# Side-chain choices for a minibinder against the pEK499-p136 HEPN domain-containing protein

The surface this minibinder covered on the bacterial pEK499-p136 HEPN domain-containing protein was a patch of helices and connecting loops, rich in aromatic and aliphatic side chains, with some polar ones among them. All structures and outcomes here were computed, and none was measured.

Target sequence: MDKKIIREKLSWFRGNIISDATVIEGALGWRLRTYFFPKTNRQASIFYWYIINTSHFSFDKKISLYEQIPYFKKLKQYPKVKNSLRFVQRLRNAVAHWELDEKMSDENEIVIYNPVTLERVKLDDKLMEEFKEHEKFLLKIFGWEQTLREKYGIRSKK

Starting binder, 66 residues: MTEAQRARQRYRRAIDRAFRALIRVARANNKDPRLFRQLLRAFGEAVVASFELEEATRRQREETGQ

Predicted structure:
């Protein structure tokens, strides 16, 4: 078995998942901005660029904030939005921090594991398809139309 | 600890305070003007801390050649 091919595929999964999760985090940050500062003005710009769109205000913190806002919790689609955000969060964290399971991996099925809990995830085309469906849904909900159009060819009404 | 390390700690604390202020505003359904003013104050403090961190980091790079 060619360990170089396995590591190259792992790197591909890591790069794509982390990149797309960063886009989703940006869209979530924008939705949070419009909740607290509905008008585009100096206070909204300060909030977005100096507070929420920073590495210290992590994706985890943004999701936690979203889940604590009563207005969002009352929306019909909230359970699905929450589920999709947590799926993306957990997958992004796994590919960023978990280790390759060389014994269980081959060129068709990349396995990573949490070295503390020993939980395992398979990185394959089926997982990527599921991740992309969550991404498309979240980008639609958050109104992130340019990425939907450019990456997925999806046209939104606005 | 270096000046840049102290500035980074102050910035992280300011961001944490801003996050907690956001939670309080959200739990009050964004209807309590006192909480919103506290949020704006926390934002101002975080912005100041970010500029101080940038300046301290710049000075450290110049002193160490990094």
């Amino acid at each position: 078995m060619d360990k170089k091919i396995i590591r190259e595929k792992l790197s591909w999964f890591r790069g794509n998942i982390i990149s797309d999760a960063t886009v989703i985090e940006g869209a979530l940050g924008w939705r949070l901005r419009t909740y607290f500062f509905p008008k585009t003005n100096r206070q909204a710009s300060i909030f977005y660029w100096y507070i929420i769109n920073t590495s210290h205000f992590s994706f985890d913190k943004k999701i936690s904030l979203y889940e604590q806002i009563p207005y969002f919790k009352k929306l019909k689609q909230y359970p699905k939005v929450k589920n999709s955000l947590r799926f993306v969060q957990r997958l992004r964290n796994a590919v960023a921090h978990w280790e390759l399971d060389e014994k269980m991996s081959d060129e068709n099925e990349i396995v990573i594991y949490n070295p503390v809990t020993l939980e395992r995830v398979k990185l394959d085309d089926k997982l990527m398809e599921e991740f992309k469906e969550h991404e498309k849904f979240l980008l639609k909900i958050f109104g992130w139309e340019q990425t939907l159009r450019e990456k997925y060819g999806i046209r939104s009404k606005k | 600890m270096t000046e840049a390390q102290r500035a980074r700690q102050r910035y992280r604390r300011a961001i944490d305070r801003a996050f907690r202020a956001l939670i309080r505003v959200a739990r009050a359904n964004n209807k309590d003007p006192r909480l919103f003013r506290q949020l704006l104050r926390a934002f101002g403090e975080a912005v100041v801390a970010s500029f101080e961190l940038e300046e301290a980091t710049r000075r450290q790079r110049e002193e160490t050649g990094q």

The binder's first helix ran from target H56 and I51, across F57 and L65, to F36 and Q68. Its second helix lay against target F37, F47, Y50 and I51. Each variant was made from the running best and compared with it, beginning with the starting design.

## 1. I15W

The predicted binding call for I15W was a loss. Binder I15, on the first helix, had rested against target I51 and H56, but with tryptophan there the binder could not be placed reliably. The indole was probably too bulky for a space that suited isoleucine, so I15 stayed.

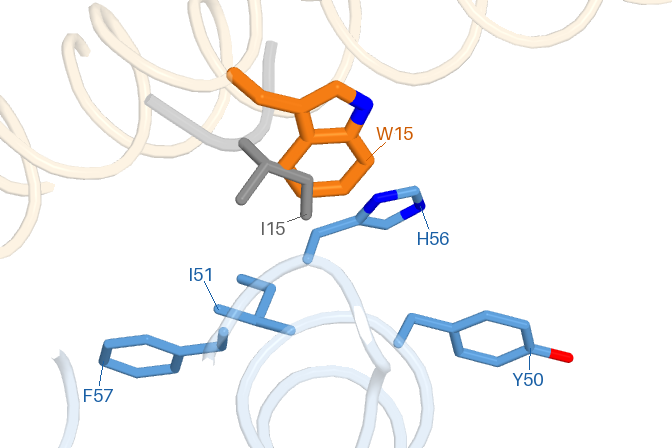
I15W, with the old side chain in gray, the new one in orange, and target Y50, I51, H56 and F57 in blue. Here and below, any dashes link polar atoms that lie close in one sampled model; the text goes by what most predictions agree on, which may be fewer bonds.

## 2. R27K

Introducing R27K left the predicted affinity about the same. Binder R27, late in the first helix, had hydrogen-bonded to target Q68, whereas lysine only grazed Q68 and P70. Binder V47 also lost its contact with target Y50. Neither interaction seemed decisive, and the mutation was not kept.

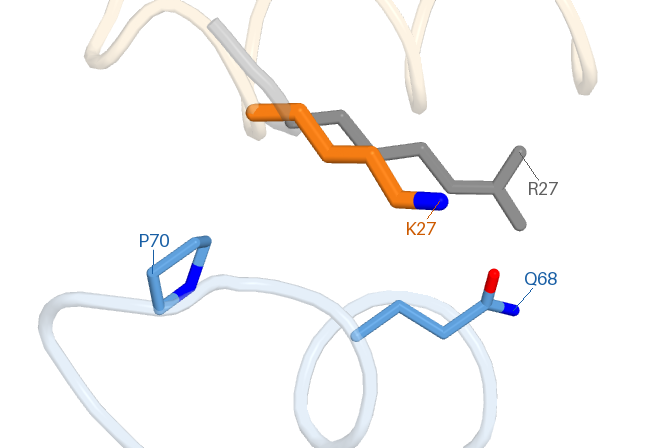
R27K beside target Q68 and P70.

## 3. R8K

For R8K, the computed affinity came back essentially flat. Neither side chain made lasting contact with the target from this first-helix position, and both are positively charged, which plausibly explains the tolerance. Binder F43 picked up a contact with target I46 without evident benefit, and the running best was unchanged.

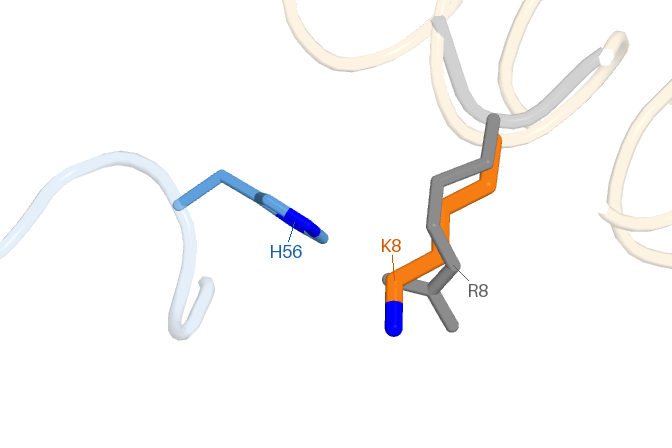
R8K shown with target H56.

## 4. L22W

The call on L22W was a loss in predicted binding. Binder L22 had sat in the middle of the interface, among target F36, F47, F57 and L65. The variant gave no dependable bound arrangement. Tryptophan is hydrophobic too, so the likely problem was fitting a large, rigid ring system into a pocket that leucine already filled. L22 was retained.

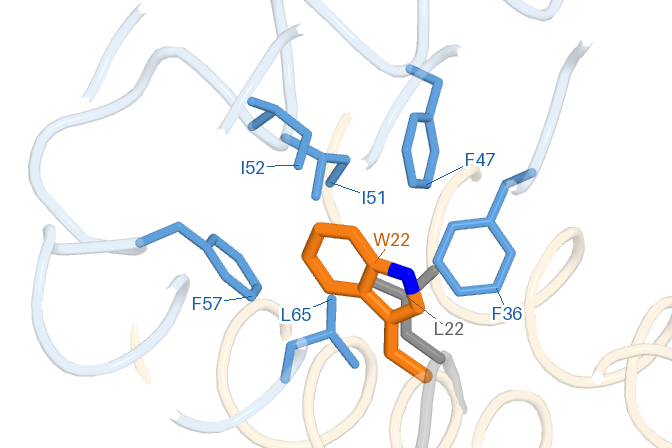
L22W among target F36, F47, I51, I52, F57 and L65.

## 5. Y11N

Putting Y11N into the binder decreased its expected affinity. The tyrosine, on the first helix, had leaned on target H56, and with asparagine the binding geometry became uncertain. A short polar amide presumably could not replace the broad surface that an aromatic ring offers a histidine. The mutation was dropped.

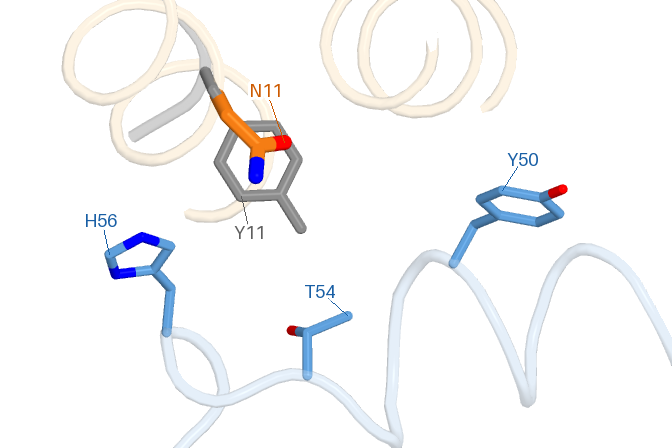
Y11N near target Y50, T54 and H56.

## 6. F19M

With F19M, modelled affinity went down. Binder F19, on the first helix, had contacted target F57 and K61, where a flat ring can meet both another aromatic and the hydrocarbon stem of a lysine. No trustworthy complex emerged with methionine, suggesting that a flexible hydrophobic chain was not enough. F19 stayed.

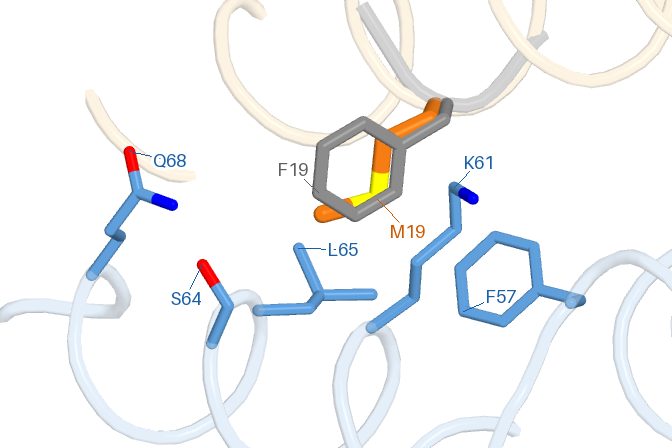
F19M with target F57, K61, S64, L65 and Q68.

## 7. A26I

The predicted binding call for A26I was a large loss. Binder A26, near the end of the first helix, had tucked its methyl group against target F36 and I69. The variant had no well-defined position on the target. The chains probably approached too closely here to admit a branched side chain, and alanine was kept.

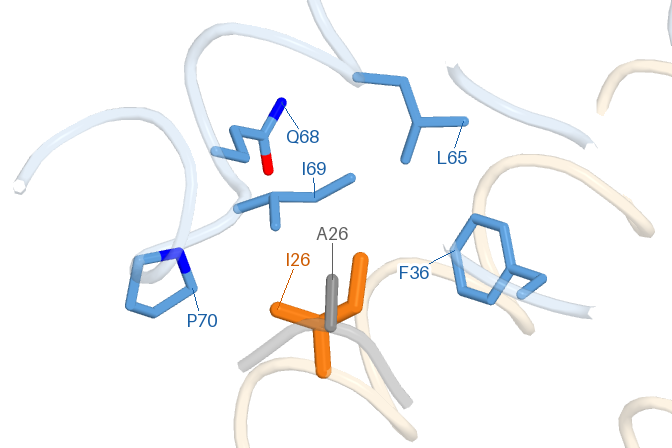
A26I beside target F36, L65, Q68, I69 and P70.

## 8. F19T

Introducing F19T lowered the predicted affinity. The ring that had lain against target F57 and K61 was again removed, and again the complex could not be modelled with confidence. Threonine is short and partly polar, while methionine is longer and greasy. That both fared worse pointed to a need for phenylalanine's size and shape, and the running best stood.

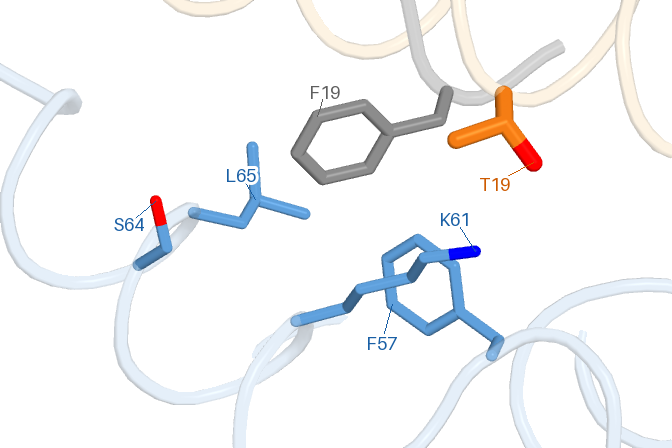
F19T with target F57, K61, S64 and L65.

## 9. I15V

Computed affinity stayed roughly level with I15V. Isoleucine had engaged target I51 and H56, while valine, one carbon smaller, only brushed H56. Binder F43 also lost contact with target F37. Position 15 apparently tolerated a small trim better than tryptophan's added bulk, but valine brought no advantage and was not carried forward.

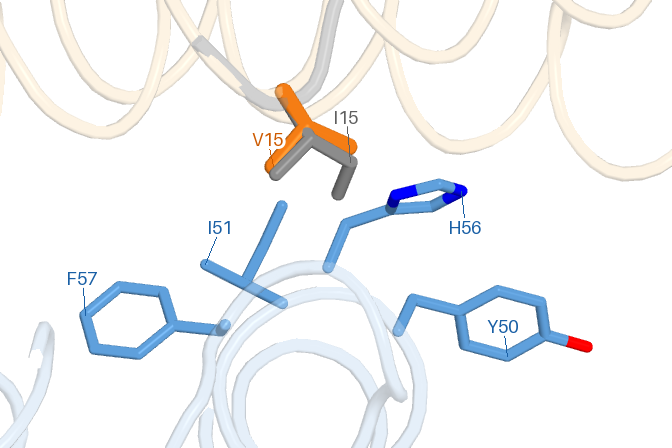
I15V near target Y50, I51, H56 and F57.

## 10. R12E

The call for R12E was a large gain in predicted binding. Binder R12, on the first helix, had rested on target H56. Glutamate kept that contact and added a hydrogen bond to H56 involving the backbone, while binder I15 gained a contact with target F57.

The new bond may have seated the helix more snugly against this target loop. Reversing the charge could also have suited a region containing target K61, although the variant did not separate these effects. R12E became part of the running best.

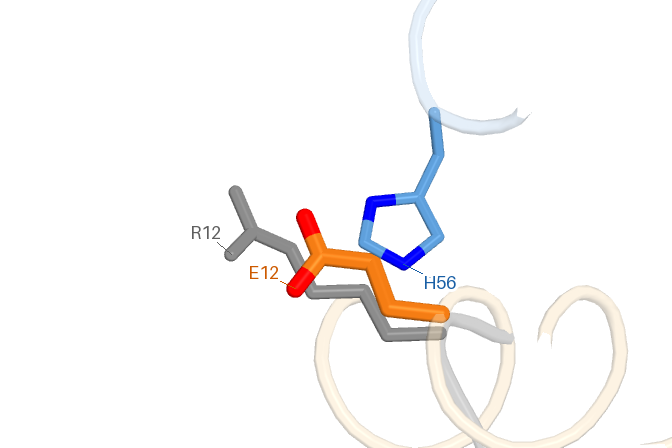
R12E next to target H56.

## 11. A26F

Adding A26F to the R12E design sharply decreased its expected affinity. Where alanine had fitted against target F36 and I69, phenylalanine left the binder without a credible placement. Together with A26I, this suggested that space was the limit at position 26, however inviting its hydrophobic neighbours looked. A26 stayed.

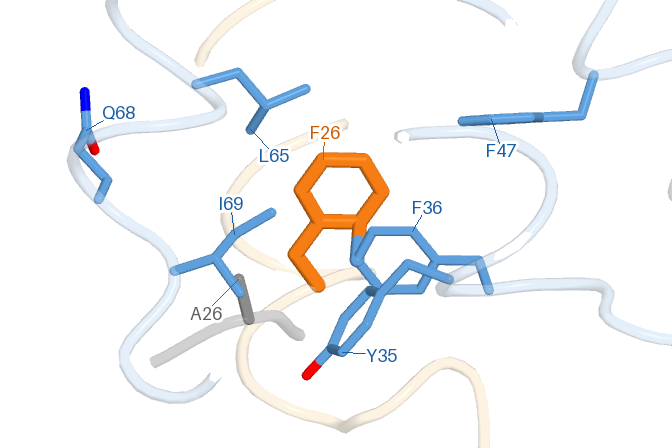
A26F among target Y35, F36, F47, L65, Q68 and I69.

## 12. I23D

With I23D, predicted affinity fell steeply. Binder I23, on the first helix, had covered target L65 and Q68, and the aspartate variant yielded no reliable complex. The mutation likely removed hydrophobic packing and pressed a carboxylate against a leucine, where it would have to shed water without a compensating charge. It was discarded.

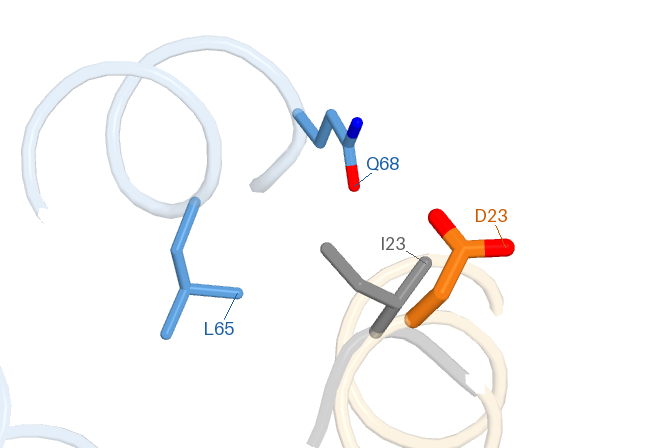
I23D beside target L65 and Q68.

## 13. A46T

The modelled binding call for A46T was no real change. Binder A46, on the second helix, had only just reached target I51, and threonine made fuller contact with it. This alanine evidently had some room beside it, but filling that room bought nothing noticeable, so the mutation was left out.

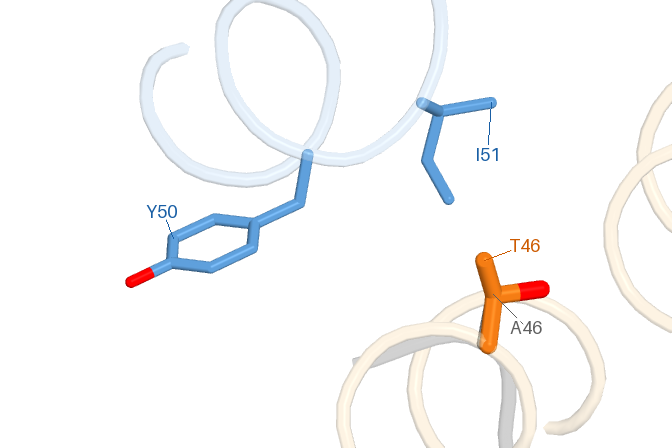
A46T near target Y50 and I51.

## 14. Y11W

Introducing Y11W increased the predicted affinity. In the running best, binder Y11 had merely skimmed target Y50 and T54, whereas tryptophan settled against T54 and H56. Elsewhere, binder F19 gained a contact with target S64, and binder L40 lost one with target F37.

The larger ring probably covered the target loop better, which also fitted the earlier loss with the small asparagine. Y11W joined R12E in the running best.

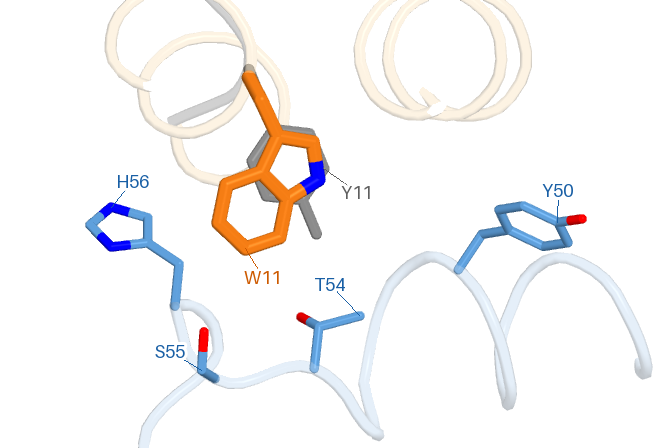
Y11W with target Y50, T54, S55 and H56.

## 15. E45R

For E45R, the affinity prediction was about flat. Neither glutamate nor arginine at this second-helix position kept up any contact with the target. Unlike the charge reversal at binder position 12, this one seemingly had no partner close enough to respond, and it was not kept.

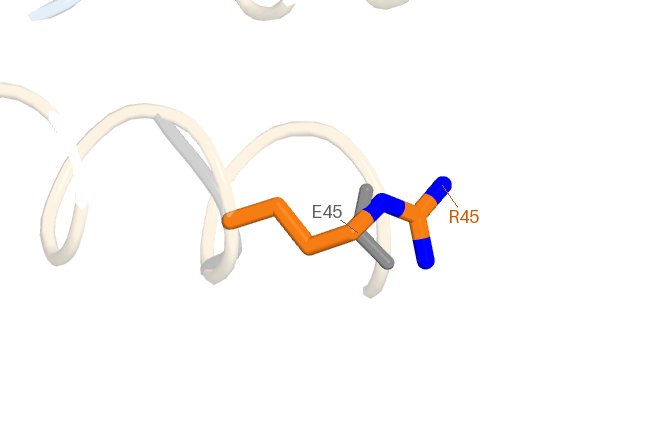
E45R, with no target residue close enough to be drawn.

## 16. F43I

The predicted binding call for F43I was a gain. Binder F43, on the second helix, had touched target F37, I46, F47 and I51, and isoleucine kept all of these except I46. Binder L40 regained its contact with target F37, while binder F19 lost the one with target S64.

A smaller hydrophobic side chain may have let the second helix sit more comfortably, though the contacts alone did not explain the improvement. F43I was carried forward with R12E and Y11W.

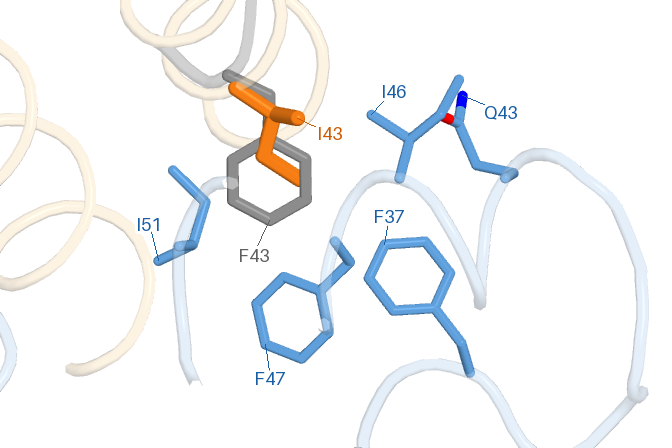
F43I among target F37, Q43, I46, F47 and I51.

## 17. I15R

Putting I15R into the binder greatly decreased its computed affinity. Isoleucine had nestled against target I51, H56 and F57. Arginine held on to H56 alone and brought its positive charge close to target K61. Neighbours suffered too, as binder W11 lost target T54, binder E12 lost its packing against target H56, and binder A18 lost target I51. Charge repulsion and poorer hydrophobic contact probably loosened this whole stretch of helix, and I15 was retained.

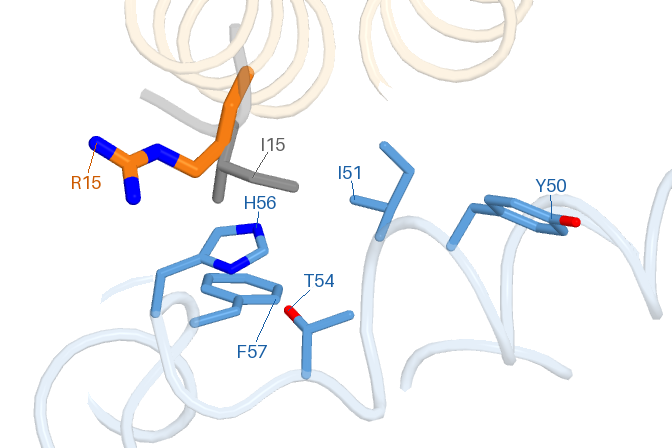
I15R near target Y50, I51, T54, H56 and F57.

## The final design and what this target wants

The best design overall combined Y11W, R12E and F43I, and its predicted binding was far better than that of the start.

Final sequence: MTEAQRARQRWERAIDRAFRALIRVARANNKDPRLFRQLLRAIGEAVVASFELEEATRRQREETGQ

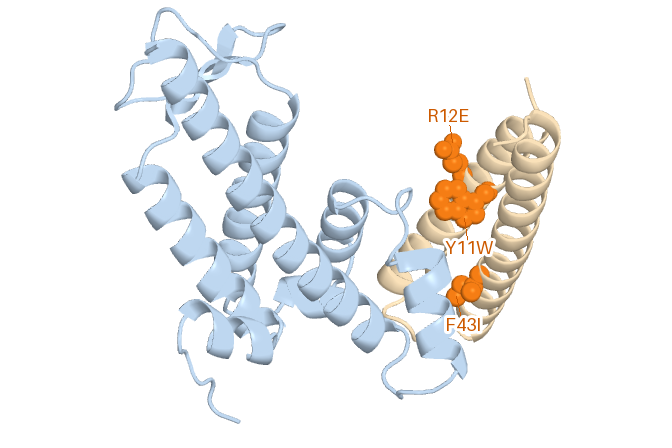
The whole final complex, with the target in pale blue, the binder in pale orange, and the side chains changed by Y11W, R12E and F43I as orange spheres.

The final interface was modelled with confidence. It also included a hydrogen bond from binder D16 to target H56 and a salt bridge from the same aspartate to target K61, though no variant tested that position.

At the target loop from T54 to F57, the predictions favored a large aromatic at binder position 11, glutamate over arginine at 12, and a compact aliphatic residue at 15, either isoleucine or valine. Farther along the first helix, they favored phenylalanine at 19 against target F57 and K61, leucine at 22 in the hydrophobic pocket, isoleucine at 23 over target L65, and alanine at 26 against target F36 and I69. On the second helix, they preferred isoleucine to phenylalanine at 43, facing target F37, F47 and I51. The mutations tried at binder positions 8, 27, 45 and 46 made little difference.

The predictions argued against much added bulk at binder positions 15 and 22, and against giving up the rings at 11 and 19. They weighed most heavily against a large side chain at 26, arginine at 15 and aspartate at 23.